# A minibinder against a rhodanese-like protein from Achromobacter

An arginine in a loop, long-stemmed and positively charged at its tip, is the most distinctive residue of the site examined here. It belongs to the target, a rhodanese-like domain-containing protein from Achromobacter, whose sequence below may cover just one domain.

Target: MKQISDVAVPAREAAGESGSVILDVRRRPVFEAATDQIPGSKWRDPAEAGQWLHELDPSIPTIVYCVHGHEVSQSVALTLNEAGISARYIQGGIEAWREAGLPLVNKTEGAVE

Starting 78-residue minibinder: NFENIKNFTWKELEEFADILREYYEKGIKLSKEEIKEIMKALDELFESTYQNKSKAEFKKYKKAISKVFDVLELLEAQ

However believable they seem, all the structures and binding effects here were computed, not measured. Each candidate was made by mutating the current lead, the best binder design up to that point, and was compared with it.

## The binder's fourth helix

The first candidate combined p.Phe69Ile and p.Glu76Lys and was a poorer predicted binder. These helix 4 mutations replaced an aromatic ring with a branched side chain and reversed a charge. Neither this candidate nor the starting design could be placed reliably on the target, so contacts could not explain the difference. The starting design remained the current lead.

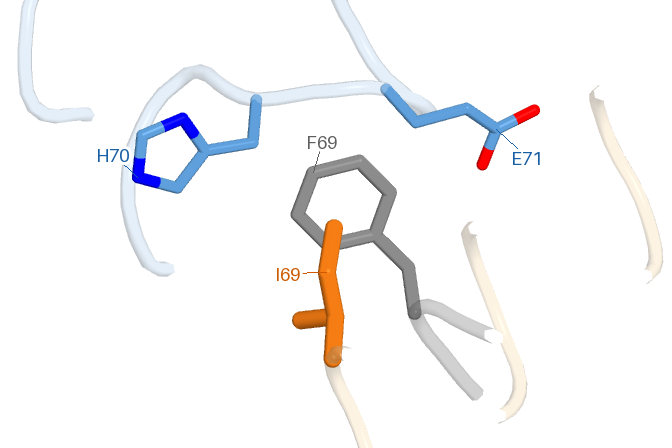
The p.Phe69Ile mutation, with the old side chain in gray, the new one in orange and the target's His70 and Glu71 in blue. Here and below, any dashes link polar atoms that lie close in one sampled model; the text follows the consensus of the predictions, so the two can differ.

With p.Lys62Arg, also in helix 4, came a large predicted gain. The model now settled on a placement, with Arg62 resting against the target's Ser75, hydrogen bonding to Ser75 (including its backbone) and Thr79, and forming a salt bridge with Glu82. Both side chains are positive, but arginine's broad guanidinium group can donate hydrogen bonds over a wider span, which probably suited this polar stretch of target helix. This became the current lead.

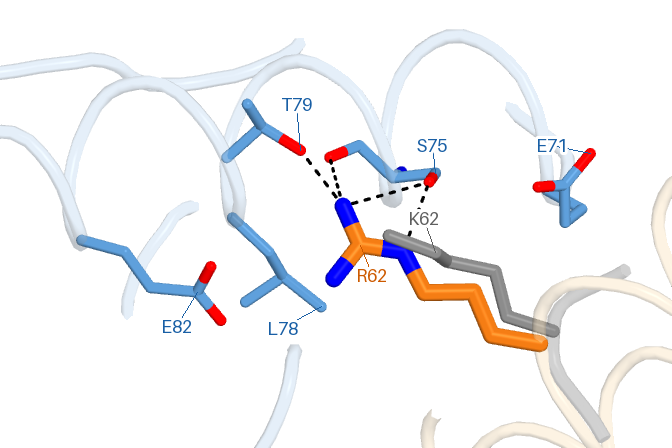
The p.Lys62Arg mutation beside the target's Ser75, Thr79 and Glu82.

## Contacts along the third and fourth helices

The p.Gln51Lys mutation in helix 3 made binding far less likely, by the model. Gln51 had only grazed the target's Met1, Lys2 and Gln3, yet with lysine there the binder had no dependable placement. Positive charge may have been unwelcome so near the target's Lys2 and amino terminus. Gln51 stayed.

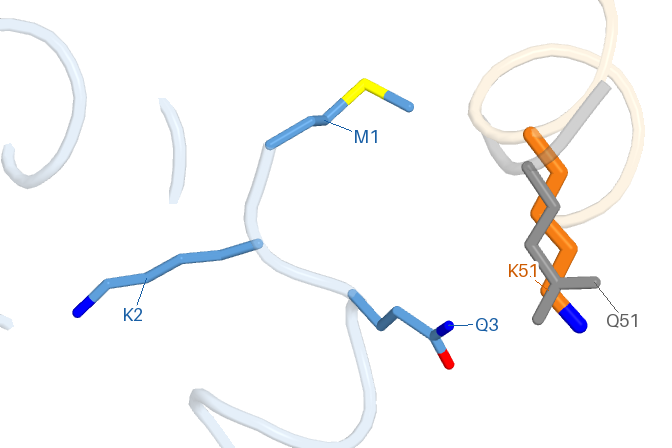
The p.Gln51Lys mutation near the target's Met1, Lys2 and Gln3.

Pairing p.Ile65Asp with p.Ser66Asn produced a large predicted loss. In helix 4, Ile65 had lain against the target's Glu71, while Ser66 hydrogen bonded to the target's Arg27. Afterwards, no reliable pose remained. Aspartate might repel Glu71, and asparagine might crowd a spot that fitted serine, but the two effects could not be separated. Both mutations were dropped.

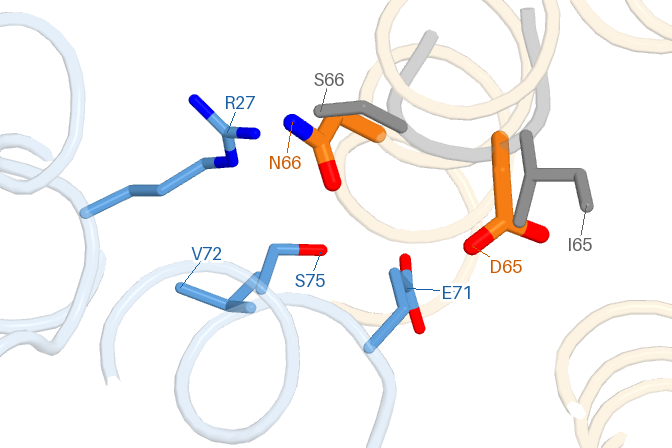
The p.Ile65Asp and p.Ser66Asn mutations beside the target's Arg27 and Glu71.

When p.Lys40Glu in helix 3 was joined by p.Lys53Gly in a loop, the modelled interface improved. Neither position touched the target steadily, before or after. Elsewhere, the binder's Tyr50 gained a backbone hydrogen bond with the target's Lys2, and its Leu74 met Pro29, while its Phe46 left Gln74. Altered charge or loop flexibility may have acted indirectly, though neither mutation could be credited alone. Both entered the current lead.

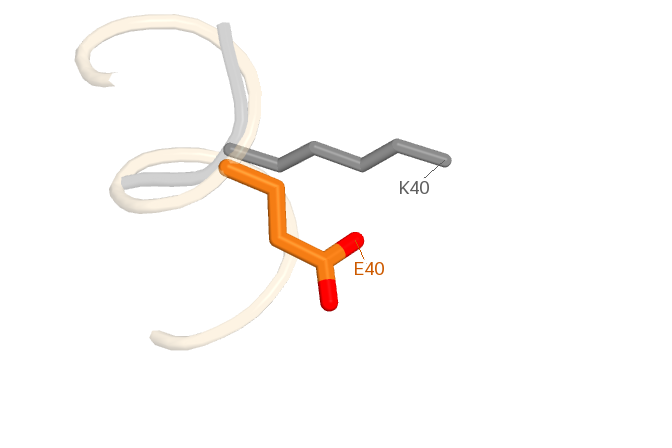
The p.Lys40Glu mutation, with no target residue near enough to draw.

## Around the target's amino terminus

The candidate carrying p.Tyr50Leu was a poorer predicted binder. From helix 3, Tyr50 had covered the target's Lys2, Gln3, Ile4 and Leu78. Leucine kept the last three but lost both the packing and the backbone hydrogen bond with Lys2, and the binder's Leu74 parted from the target's Pro29. A smaller hydrophobic side chain apparently covered too little of this patch, so Tyr50 was retained.

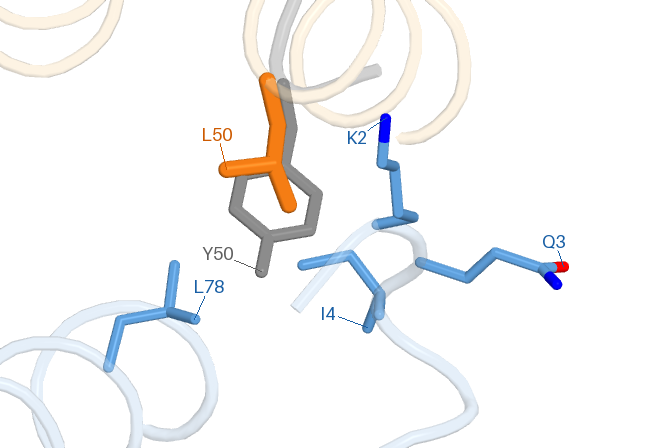
The p.Tyr50Leu mutation against the target's Lys2, Gln3, Ile4 and Leu78.

With p.Glu47Tyr in helix 3 and p.Leu74Ala in helix 4, the modelled interface deteriorated sharply. Tyr47 still touched the target's Ile4 but lacked glutamate's hydrogen bond to that residue's backbone. Ala74 no longer reached the target's Pro29. The binder's Phe46 regained the target's Gln74, but its Tyr50 lost the hydrogen bond with Lys2 and its Glu73 stopped packing against Arg27. Either the bulky ring or the shortened leucine could have been responsible, and neither was kept.

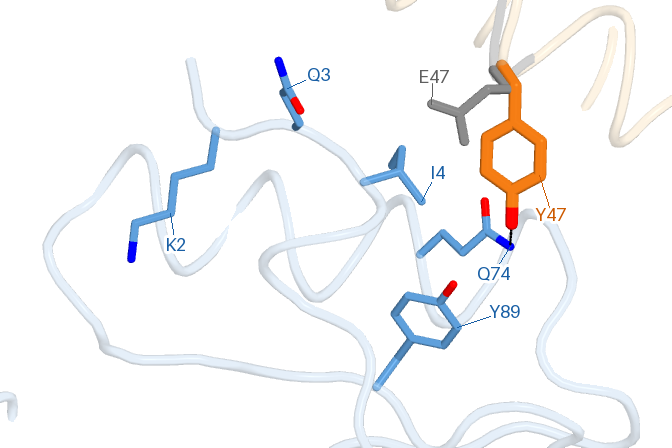
The p.Glu47Tyr mutation near the target's Gln3, Ile4 and Gln74.

A large predicted loss followed p.Tyr50Asp. Where tyrosine had spanned the target's Lys2, Gln3, Ile4 and Leu78, aspartate left the binder without a trustworthy placement. A short, charged side chain is costly to shield from water and probably made a poor partner for Ile4 and Leu78. The current lead was unchanged.

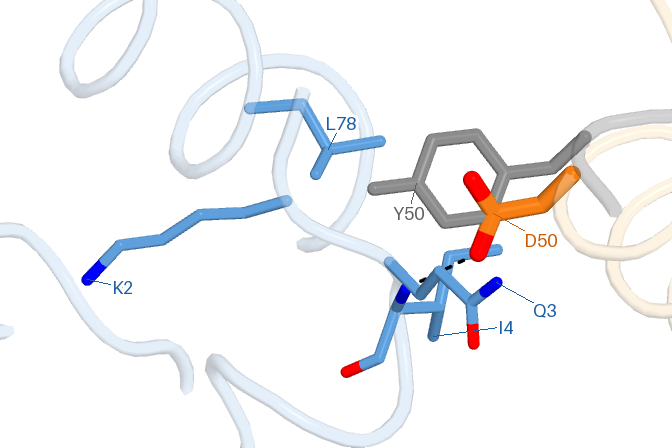
The p.Tyr50Asp mutation beside the target's Lys2, Gln3, Ile4 and Leu78.

## The central patch and its edges

The p.Phe69Met candidate was less likely to bind, by the model. Methionine in helix 4 touched the target's His70 and Glu71 just as phenylalanine had, but the binder's Glu73 lost its packing against the target's Arg27. A rigid, flat ring may have supported this region better than a flexible chain. Phe69 stayed.

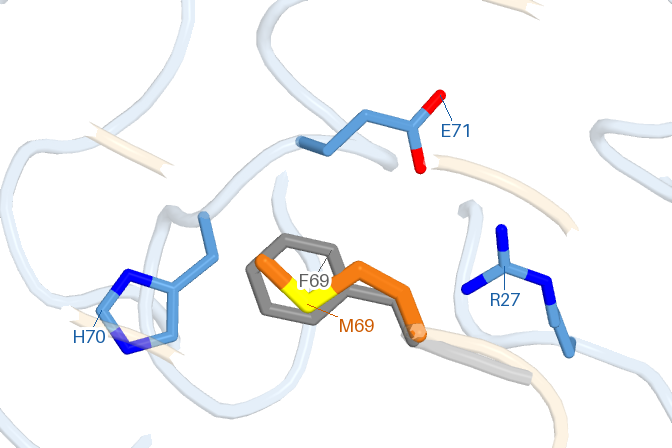
The p.Phe69Met mutation with the target's Arg27, His70 and Glu71.

Predicted binding was essentially unchanged by p.Gln51Glu. The side chain shifted from the target's Met1 to Gln3, and the binder's Glu47 lost its hydrogen bond to the backbone of the target's Ile4. Tolerating glutamate but not lysine fitted the idea that this position disfavored positive charge. Without an advantage, the mutation was not adopted.

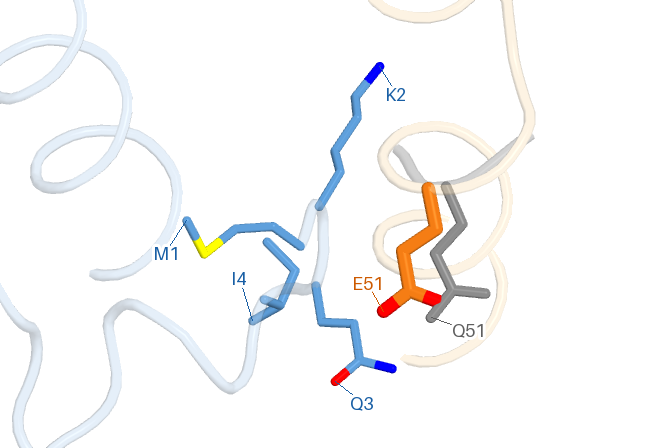
The p.Gln51Glu mutation near the target's Met1, Lys2, Gln3 and Ile4.

Adding a hydroxyl through p.Phe46Tyr brought a predicted loss. Phe46, in helix 3, had nestled against the target's Ile4, Glu71 and Leu78. Tyrosine exchanged Leu78 for Gln74 and hydrogen bonded to Ser75, including its backbone. Meanwhile, the binder's Arg62 lost its bonds to the Ser75 backbone and Thr79, and its Leu74 left Pro29. The hydroxyl seemed to compete with Arg62, showing how a new hydrogen bond can cost existing ones. Phe46 was kept.

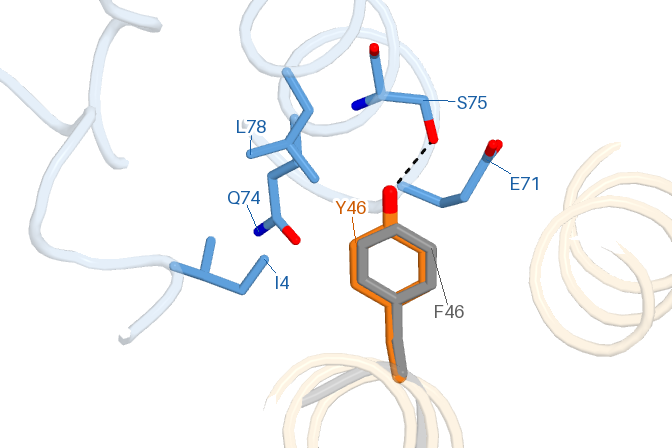
The p.Phe46Tyr mutation among the target's Ile4, Glu71, Gln74, Ser75 and Leu78.

## Facing the target's Arg27

Together, p.Asp70Gln and p.Glu73Gln in helix 4 gave a much poorer predicted binder. Position 70 still touched the target's Arg27. Glu73, however, had formed a salt bridge with Arg27 and packed against it and Val30, whereas Gln73 made only a hydrogen bond to Arg27. The binder's Tyr50 also lost its hold on the target's Lys2, and its Ser66 lost a backbone hydrogen bond with Arg27. Removing both negative charges beside an arginine was a plausible cause, though neither was tested alone. The pair was discarded.

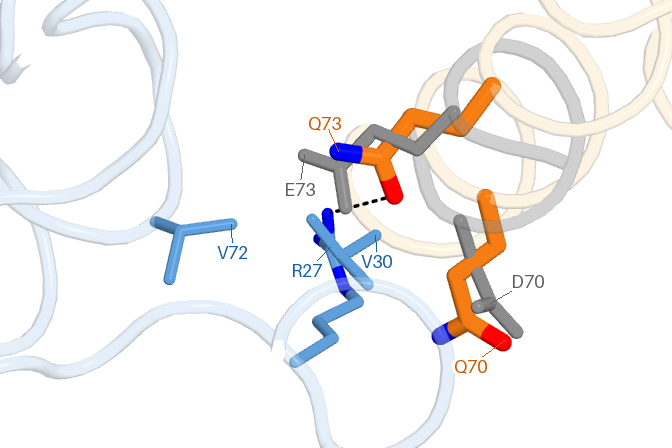
The p.Asp70Gln and p.Glu73Gln mutations facing the target's Arg27 and Val30.

## Across both binding helices

The charge reversal p.Glu47Lys yielded a large predicted gain. Lysine preserved the packing against the target's Ile4, presumably through its hydrocarbon stem, while giving up the hydrogen bond to that residue's backbone. The binder's Asp43 gained a hydrogen bond to the target's Gln74, which its Phe46 now touched too, although its Tyr50 lost the bond with Lys2. Helix 3 may have settled more favorably, but these exchanges did not fully explain so large an effect. This became the current lead.

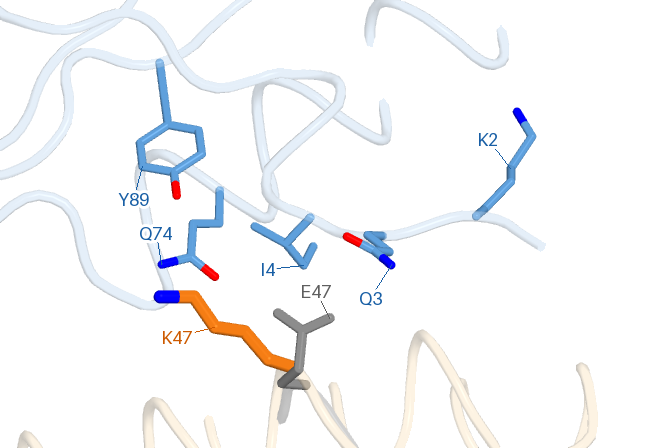
The p.Glu47Lys mutation near the target's Gln3, Ile4 and Gln74.

After p.Val68Ala, the design was more likely to bind, by the model. Neither residue at this helix 4 position made steady target contact, and the only contact change was the binder's Phe46 leaving the target's Ser75. Contacts thus offered no explanation, although alanine's stronger preference for helices might have helped. The mutation was carried forward.

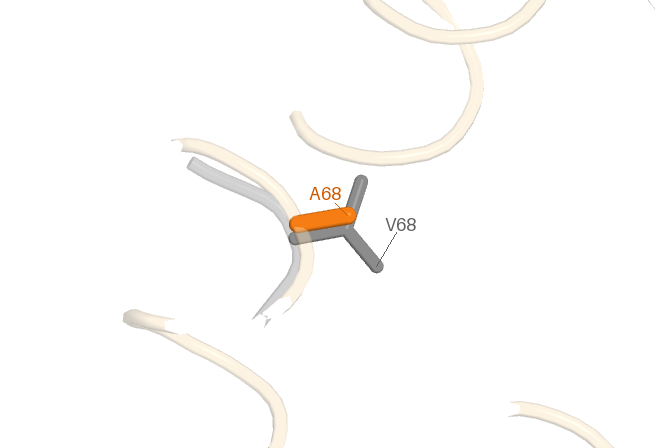
The p.Val68Ala mutation, with no target residue close enough to show.

Combining p.Arg62Asn with p.Phe69Met made the modelled interface deteriorate greatly. Asn62 kept a hydrogen bond to the target's Ser75 but lost arginine's packing there and its bonds to the Ser75 backbone and Thr79. Met69 still touched the target's His70 and Glu71. Elsewhere, the binder's Phe46 reached Ser75 and its Tyr50 gained Met1 and a bond to the Lys2 backbone, while its Gln51 left Met1 and its Phe58 left Leu78. Met69 alone had been unfavorable in an earlier lead, and the short asparagine probably added to the cost. Neither was kept.

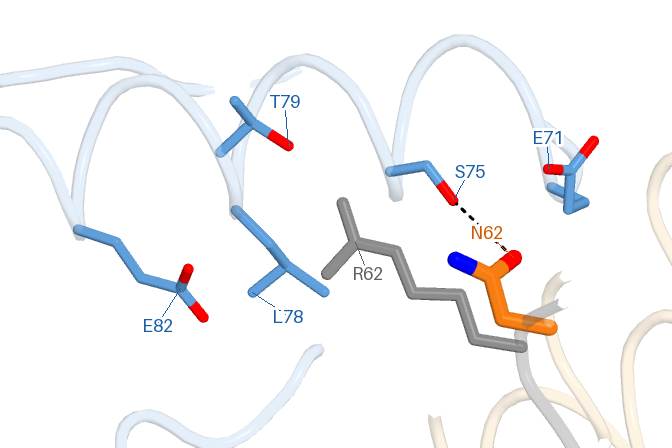
The p.Arg62Asn mutation beside the target's Ser75, Thr79 and Glu82.

The candidate with p.Ala41Ile and p.Asp70Ser was a better predicted binder. Position 41, in helix 3, had no lasting target contact in either form. Ser70 still rested against the target's Arg27 without aspartate's salt bridge, and the binder's Phe46 regained the target's Ser75. That salt bridge was evidently dispensable here, though the gain could not be assigned to either mutation. Both joined the current lead.

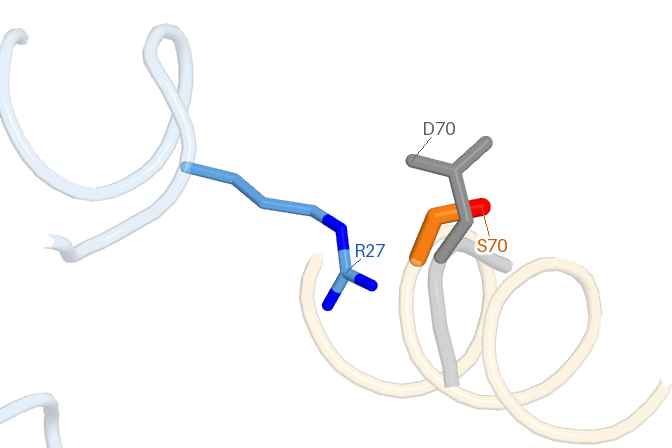
The p.Asp70Ser mutation next to the target's Arg27.

## Along the binder's third helix

Introducing p.Tyr50Glu caused a large predicted loss. Tyrosine's contacts with the target's Lys2, Gln3, Ile4 and Leu78 vanished as the binder adopted a different pose. There, Glu50 formed a salt bridge with the target's Arg28 but lay near the like-charged Glu32. As with aspartate, a carboxylate apparently could not replace the ring on the original patch, and Tyr50 stayed.

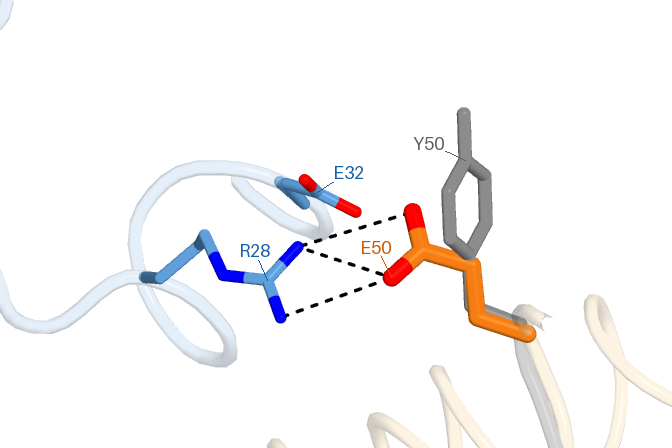
The p.Tyr50Glu mutation with the target's Arg28 and Glu32, the old binder being laid onto the new pose.

With p.Asp43Ser, binding became less likely, by the model. Serine still touched the target's His70 but lost aspartate's hydrogen bond to Gln74, and the binder's Met39 slipped off His70. Serine was probably too short to serve both target residues, so Asp43 was retained.

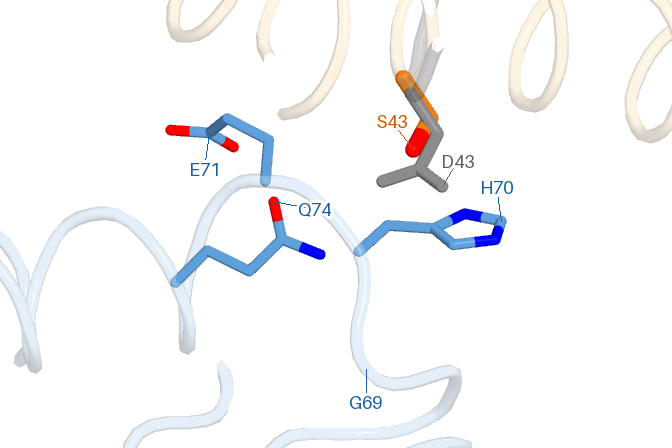
The p.Asp43Ser mutation beside the target's His70 and Gln74.

## What the target asks of a binder

The best design carried p.Lys40Glu, p.Ala41Ile, p.Glu47Lys, p.Lys53Gly, p.Lys62Arg, p.Val68Ala and p.Asp70Ser. It was a far better predicted binder than the starting design, with a confidently modelled interface.

Final sequence: NFENIKNFTWKELEEFADILREYYEKGIKLSKEEIKEIMEILDELFKSTYQNGSKAEFKKYRKAISKAFSVLELLEAQ

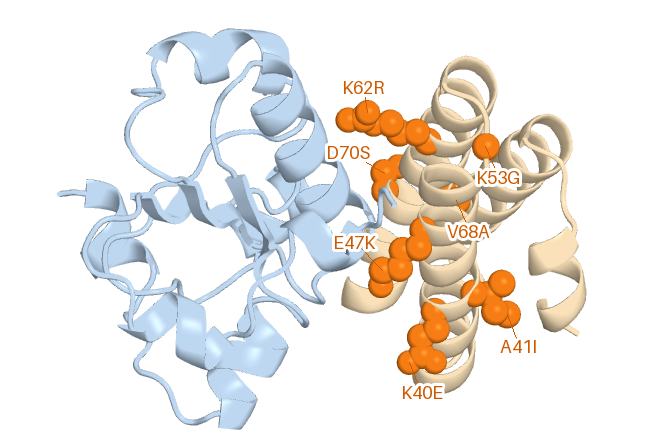
The whole final complex, with the target in pale blue, the binder in pale orange and the side chains that differ from the start as orange spheres.

On binder helix 3, the predictions favored aromatic rings over the target's Ile4 and Leu78: phenylalanine at 46 and tyrosine at 50, the latter also reaching Lys2 and Gln3. They preferred lysine at 47, against the target's Ile4, and aspartate at 43, between the target's His70 and Gln74.

On helix 4, they favored arginine at 62 for hydrogen bonds to the target's Ser75 and Thr79, phenylalanine at 69 against His70 and Glu71, and alanine at 68, away from the target. Paired mutations gave less certain support for isoleucine at 65 against the target's Glu71, serines at 66 and 70 and glutamate at 73 around Arg27, and leucine at 74 on Pro29.

The predictions argued against acidic or smaller side chains at binder position 50, lysine at 51, a ring hydroxyl at 46, serine at 43, methionine at 69, and swapping both acids beside the target's Arg27 for glutamine.